The target is an HD domain-containing protein from the TACK group of archaea, and the sequence shown may be just one domain of it. The binding site is a mostly helical surface of aromatic and aliphatic side chains, bordered by charged residues and loops.

Target sequence: MDFNDIVRVVESKVLDIYNSCRGNYPSSHDFLHVKRVLNNALTIAENIGVSDYDKFLLTLACLLHDISIPLYGVKEDHAYKSAEYARYFLLDCGLNLNDIEIICNAIREHSWSSKVKSNNLISMVLQDADRLDALGIIGFARMIIYGEFSDRILYFEPEFTPRFRSIDDSNYTLDHVFSKLIHIPESMNTEFAKNIAFKRLSNLLWVVKLLEFEVKGYF

The starting design is a 65-residue minibinder that meets this site with two helices: MSREKFEKFDEELAELYEKFRKKMDKVQDEMDDDDDDDDDDLEELLLDAYEFFDEDFKELVKKYR

A model of the two together, with the target as the first chain:
Amino acid sequence: MDFNDIVRVVESKVLDIYNSCRGNYPSSHDFLHVKRVLNNALTIAENIGVSDYDKFLLTLACLLHDISIPLYGVKEDHAYKSAEYARYFLLDCGLNLNDIEIICNAIREHSWSSKVKSNNLISMVLQDADRLDALGIIGFARMIIYGEFSDRILYFEPEFTPRFRSIDDSNYTLDHVFSKLIHIPESMNTEFAKNIAFKRLSNLLWVVKLLEFEVKGYF
Amino acid sequence: MSREKFEKFDEELAELYEKFRKKMDKVQDEMDDDDDDDDDDLEELLLDAYEFFDEDFKELVKKYR
């Protein structure tokens, strides 16, 4: 089975799982997110000169990186559980053990909360690709969807920007911009992705500023 | 709002957006040039950039209200 055949089998299985589990996850964490992460990853990989073989491993890591979410819901250990599923599935696809370990390590390490600085190329590119999808206008949309899924209030009315109060994004959706999203560009592993991340953050902050002015009645 | 007034508002808003993008480019340049101790200050730089044009924005809205 060549690389393209393996990728088609994995993508078909991942899509089937998302479709079978529709309703178990918010659209902020759906299969379209997985496809955007893959697109981001291949763009980064092309720019930094990643080999075709490593692009193959990266593609599989991207497709499988969130697979525990449709299966088990959005949970803290989703990266670990996704890596465990990927191990068994890729063994059944006939991949060699070294490749499987590279893919599973990348999946295991992709969680933002771990803040693991990776030396593995596949892991570095997956982390960058996944983090990019939290920024830009798409990142804004994903934040709103997840805030509603989590029963959060949209914003803190007395003080929109948390300059003189504590940030509280467990209760206020838009505090997430200031608690996490503004820090993402500094977390990037590649200079190419960092540059994209900063452009996306700029667009995100502009949209949030327009929203703030609407909320305050200036528009 | 007349068609002409709306077009002028759009042009000035686009100019403000470009100024904001340039401000963010400067924040990025400071991040890329840091020698370690700027990590604590990066958040403040981003918040300052986010608020930097607030008065210009308010004036623009008043002009075309």

All structures and binding outcomes here are computed, and nothing has been measured. Each candidate mutates the running best, initially the starting design, and is compared with it.

Is the F57->Y variant an improvement for binding the target?

Result: No, it is a predicted step backward. F57, on the binder's second helix, rests against the target's W206, K209, L210, F213 and F219. With tyrosine, no reliable bound arrangement emerges. The added hydroxyl may fit poorly in these largely nonpolar surroundings, and the starting design stays.

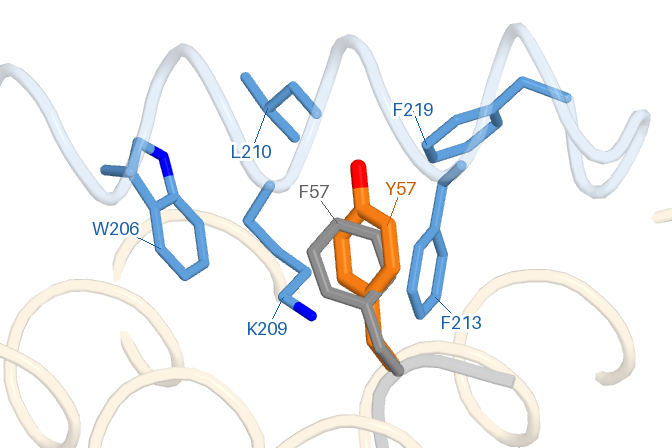
F57->Y beside the target's W206, K209, L210, F213 and F219, with the old side chain gray, the new one orange and target residues blue. Only one of the repeated predictions is pictured each time, with dashes for its possible hydrogen bonds; a bond that most other predictions lack is treated as absent in the text.

What is the verdict on F57->M?

Result: Beneficial in the prediction, and it becomes the running best. Methionine keeps the ring's target partners except L210. Elsewhere, the binder's V61 reaches the target's Y218, while its L16 eases off the target's W206. A flexible, nonpolar chain may settle among these aromatics more easily than either rigid ring.

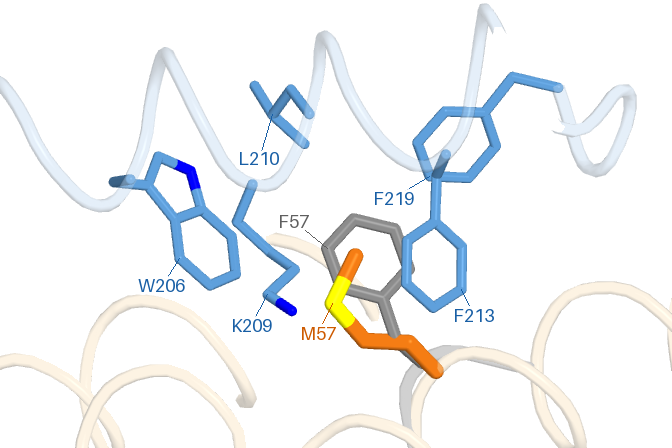
F57->M with the target's W206, K209, L210, F213 and F219.

Does L13->Q/F20->G strengthen binding?

Result: No, predicted binding gets far weaker, and the pair is dropped. On the first helix, L13 touches the target's W206, and F20 covers its S202, L205 and W206. The variant has no dependable placement. Glutamine adds polarity, while glycine removes a ring and tends to loosen helices, so either could be responsible.

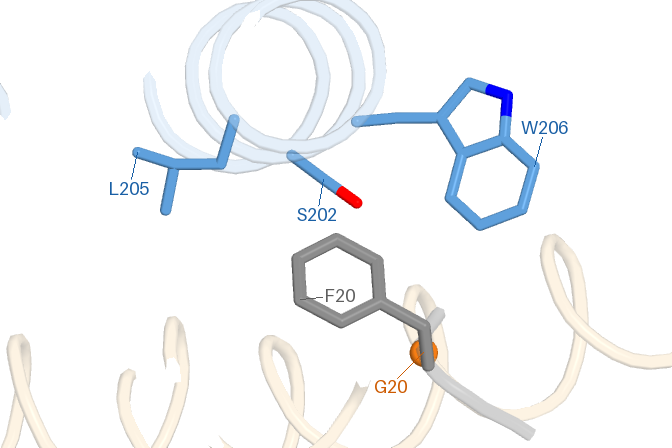
F20->G with the target's S202, L205 and W206.

Is the Y17->Q variant worth pursuing?

Result: Yes, it is predicted to bind better and is carried forward. On the first helix, Y17 lies against the target's W206 and hydrogen-bonds to its N203. Glutamine keeps the W206 contact but loses the hydrogen bond. That bond appears dispensable, though the contacts do not explain the gain.

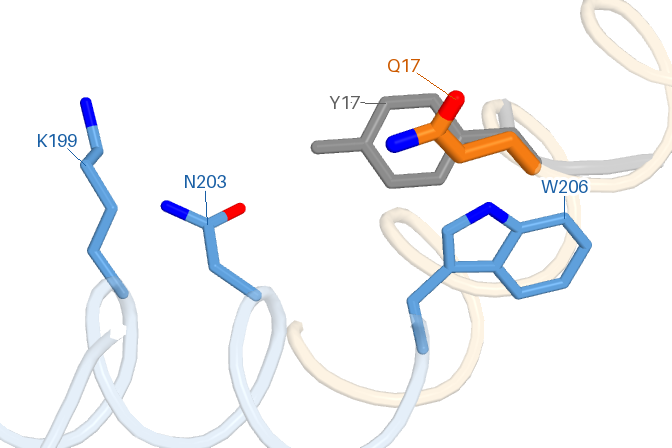
Y17->Q with the target's K199, N203 and W206.

How does M24->V/K58->M rate as a change to binding?

Result: Most likely very harmful, by the prediction, so it is set aside. M24, on the first helix, spans the target's L201, S202 and L205, but the shorter valine reaches only S202. The binder's F20 also loses that serine. Position 58, on the second helix, keeps the target's F213 and Y218. Lost nonpolar packing at 24 is a plausible cause, though both mutations arrive together.

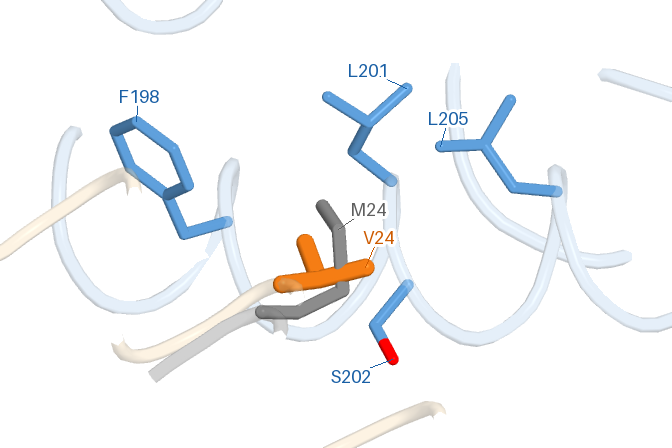
M24->V with the target's F198, L201, S202 and L205.

How does L42->D/E51->R affect recognition of the target?

Result: Predicted recognition suffers badly, and neither mutation is kept. On the second helix, L42 leans on the target's E186, and E51 forms a salt bridge with its R163. The variant cannot be placed with confidence. Each mutation would put like charges together, so repulsion at either spot could explain the loss.

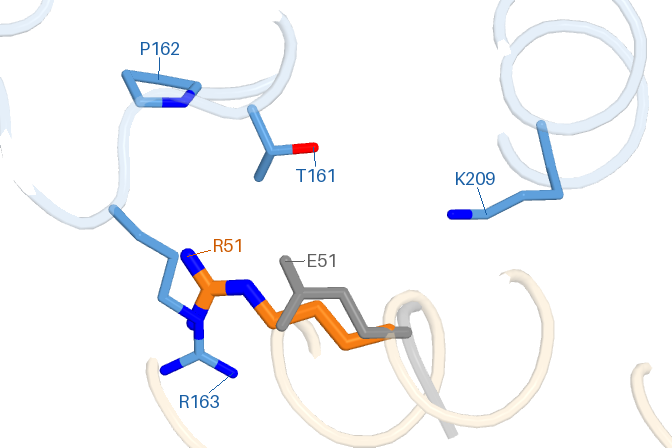
E51->R overlaid on the earlier design's pose, with the target's T161, P162, R163 and K209.

Is the E11->K/K58->M variant an improvement over the running best?

Result: No, it is predicted to be on par and is not adopted. Position 11, on the first helix, has no lasting target contact with either charge. M58 lies against the target's F213 and Y218 as lysine does, suggesting that the carbon chain matters more than the charge. This points toward M24->V as the trouble in the earlier pair.

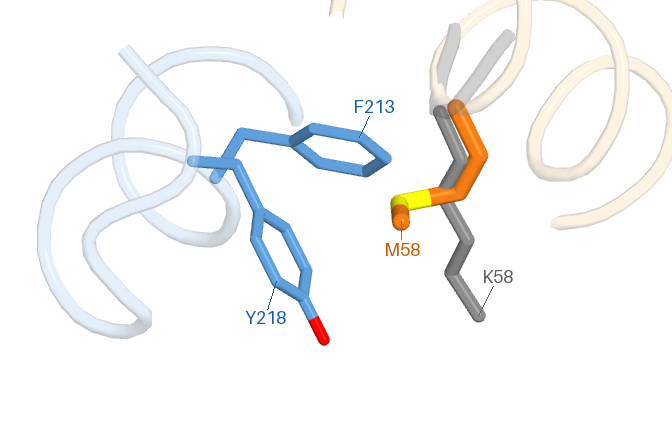
K58->M with the target's F213 and Y218.

What is the verdict on L16->I/Y50->K?

Result: Strongly detrimental in the prediction, so the running best stands. The binder's L16 only grazes the target's W206. Y50, on the second helix, nestles among the target's F178, L205, V208 and K209, hydrogen-bonding to E212 and, through a backbone contact, to K209. The variant yields no trustworthy complex. Trading this ring for a positive charge beside K209 is the likelier cause, though it is not tested alone.

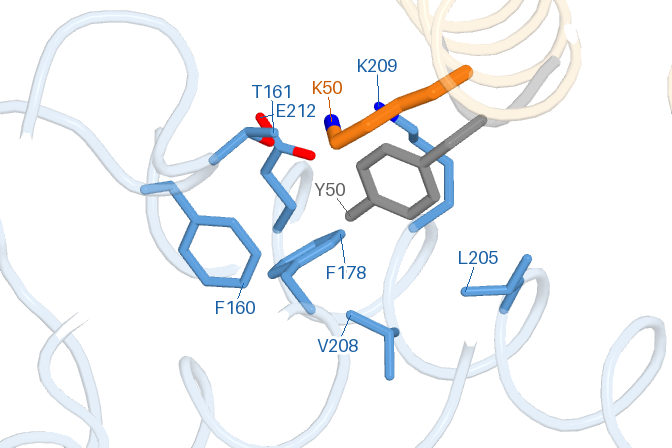
Y50->K overlaid on the earlier design's pose, with the target's F160, T161, F178, L205, V208, K209 and E212.

Does E43->I strengthen binding?

Result: No, predicted binding gets weaker, and glutamate stays. Both side chains touch the target's H183 from the second helix, so the contacts offer no explanation. This spot may prefer a long side chain with a polar tip to a branched, greasy one.

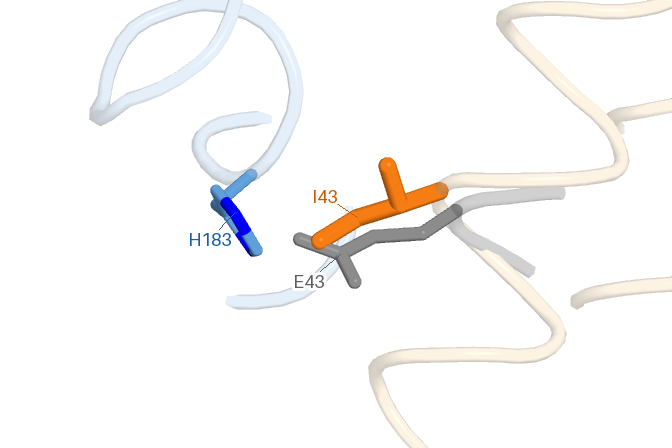
E43->I with the target's H183.

Is the M31->Y/V61->A variant worth pursuing?

Result: Yes, it is predicted to bind better, and both mutations join the running best. On the first helix, M31 touches the target's E186 and F198, while tyrosine keeps only F198. On the second, the smaller A61 retains the target's Y218 and F219. The binder's L13, D39 and L42 gain packing against the target's F219, E186 and F198, respectively. The helices may seat more closely, but neither mutation can take sole credit.

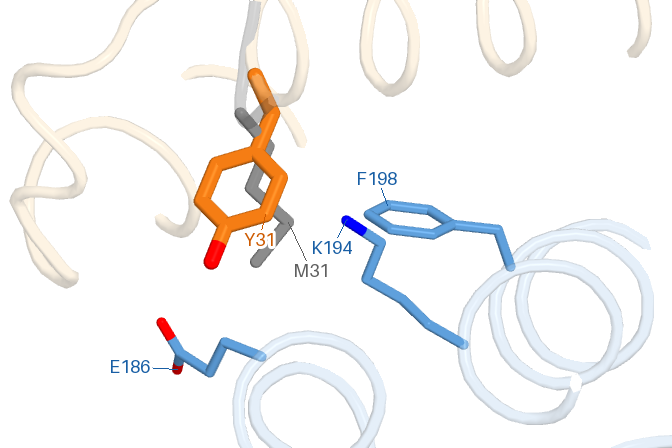
M31->Y with the target's E186, K194 and F198.

How does D39->S/D54->H rate as a change to binding?

Result: Most likely very harmful, by the prediction, and it is discarded. On the second helix, D39 forms a salt bridge with the target's K115, and D54 with its K209. Serine loses the K115 pairing and only brushes the target's E186. Histidine keeps D54's contact with the target's F213 but offers K209 just a hydrogen bond. Either lost charge could matter.

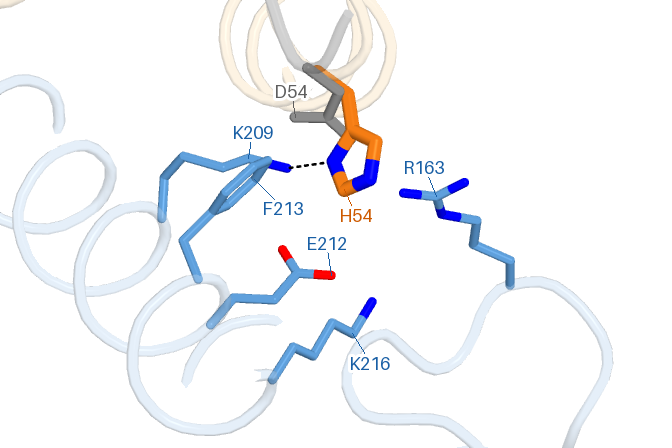
D54->H with the target's R163, K209, E212, F213 and K216.

How does D54->S affect recognition of the target?

Result: Predicted recognition suffers, so aspartate stays. Serine swaps the salt bridge to the target's K209 for a hydrogen bond and loses its F213. The binder's E51 turns to K209, giving up its own bridge to the target's R163. The charge at 54 seems valuable despite the target's acidic E212 nearby.

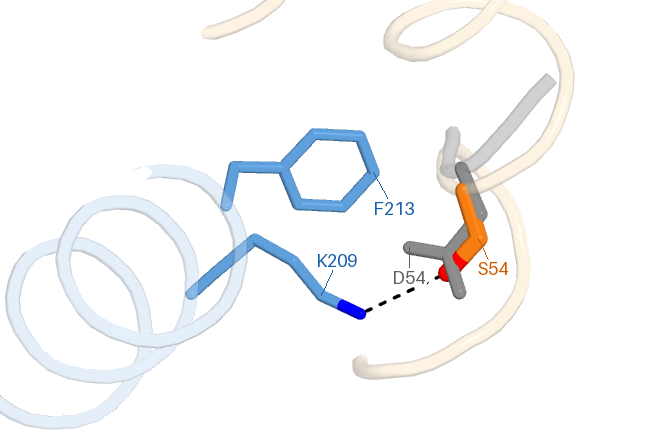
D54->S with the target's K209 and F213.

Is the Q28->A/Y31->W variant an improvement over the running best?

Result: No, it is predicted to be on par and is left behind. On the first helix, alanine loses Q28's hydrogen bond to the target's N195 but still touches its F198. Tryptophan gives up Y31's hold on F198 and finds no stable partner. The binder's D33 replaces its D32 in pairing with the target's K194, suggesting that this end of the helix can adapt.

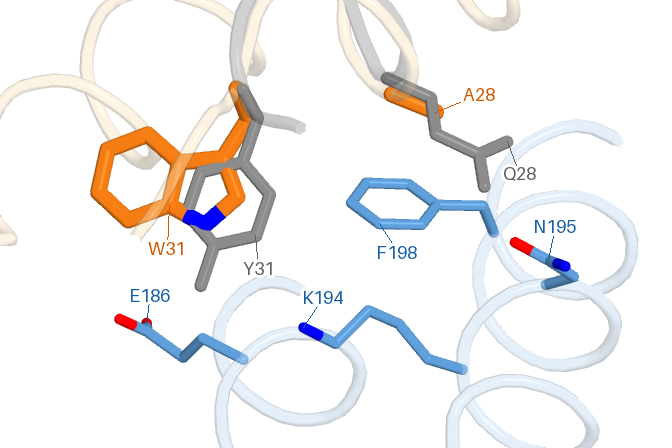
Q28->A/Y31->W with the target's E186, K194, N195 and F198.

What is the verdict on E43->K?

Result: Neutral in the prediction, so it is not kept. Lysine rests against the target's I182 and H183, as glutamate now does. Since reversing the charge is tolerated and isoleucine is not, length and a polar tip may count for more than the sign of the charge.

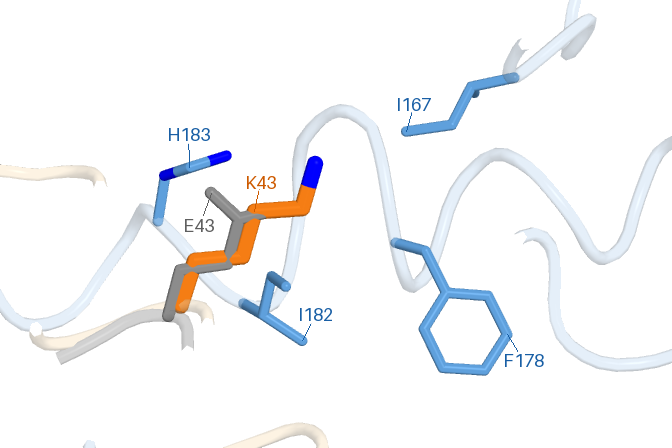
E43->K with the target's I167, F178, I182 and H183.

Does F20->H/R21->E strengthen binding?

Result: No, predicted binding stays about the same, and the running best is unchanged. Histidine loses F20's contact with the target's L205, keeps its W206 and hydrogen-bonds to its S202, including the backbone. These bonds may offset the lost packing. Neighbouring position 21 only skims the target with either side chain.

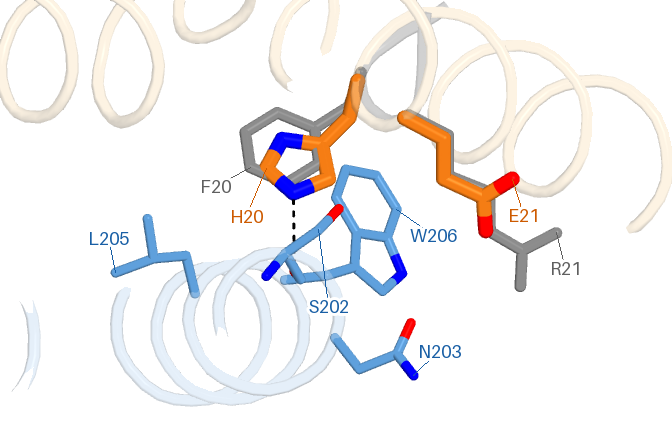
F20->H/R21->E with the target's S202, N203, L205 and W206.

Is the R21->E variant worth pursuing?

Result: Not for binding, which is predicted to be essentially unchanged, so arginine stays. R21 grazes the target's S202, whereas glutamate forms a salt bridge with its K199. Such a pair at the interface's edge may gain little over contact with water. The outcome also suggests that F20->H is tolerated in its own right.

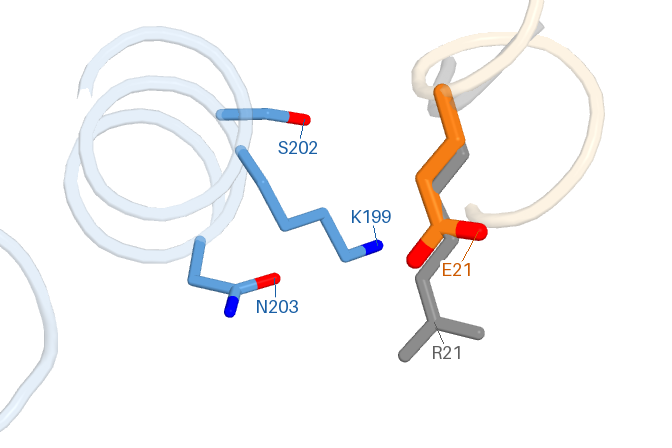
R21->E with the target's K199, S202 and N203.

How does D54->H rate as a change to binding?

Result: Most likely very harmful, by the prediction, and it is rejected. Histidine again replaces the salt bridge to the target's K209 with a hydrogen bond, and the binder's L47 and D48 lose contacts with the target's R163. A large loss therefore needs no help from D39->S. Histidine fares worse than serine, perhaps because it adds bulk as well as removing charge.

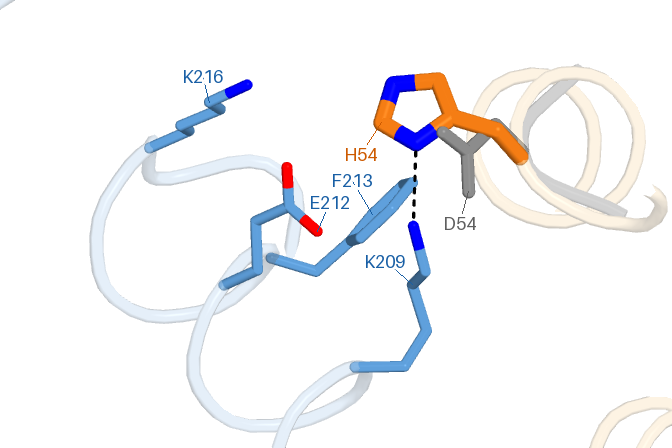
D54->H with the target's K209, E212, F213 and K216.

How does F20->M affect recognition of the target?

Result: Predicted recognition suffers, and phenylalanine stays. Methionine holds the target's L205 and W206 but loses its S202. Phenylalanine and histidine both engage that serine, so a flat ring reaching from S202 to W206 may be what suits this position.

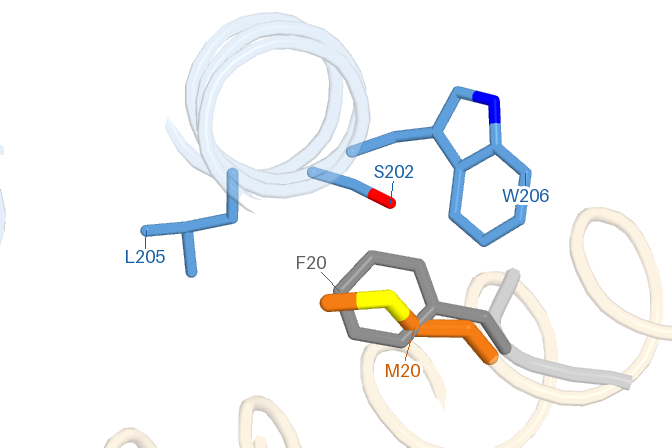
F20->M with the target's S202, L205 and W206.

The best design overall carries Y17->Q/M31->Y/F57->M/V61->A. It is predicted to bind far better than the start, with a confidently modelled interface.

Final sequence: MSREKFEKFDEELAELQEKFRKKMDKVQDEYDDDDDDDDDDLEELLLDAYEFFDEDMKELAKKYR

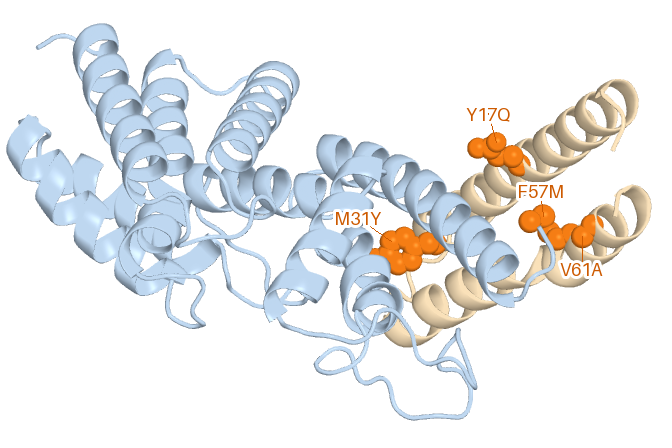
The whole final complex, with the target pale blue, the binder pale orange and side chains that differ from the start as orange spheres.

The predictions favor a binder that covers the target's nonpolar stretch around L205, W206, F213 and F219. That means a ring at binder position 20, flexible methionine at 57 and, judging from paired mutations, a long nonpolar chain at 24 and tyrosine at 50. Glutamine is preferred to tyrosine at 17, and Y31 with A61 helps as a pair. The clearest charge preference is aspartate at 54, facing the target's K209, with acidic residues near its R163 probably adding support. Position 43 suits a long polar chain of either charge, while 11, 21 and 58 appear tolerant.

The predictions argue against histidine or serine at 54, tyrosine at 57, isoleucine at 43 and methionine at 20. On the less direct evidence of paired mutations, they also disfavor stripping away the packing at 20, 24 or 50, or placing like charges opposite the target's R163 and E186.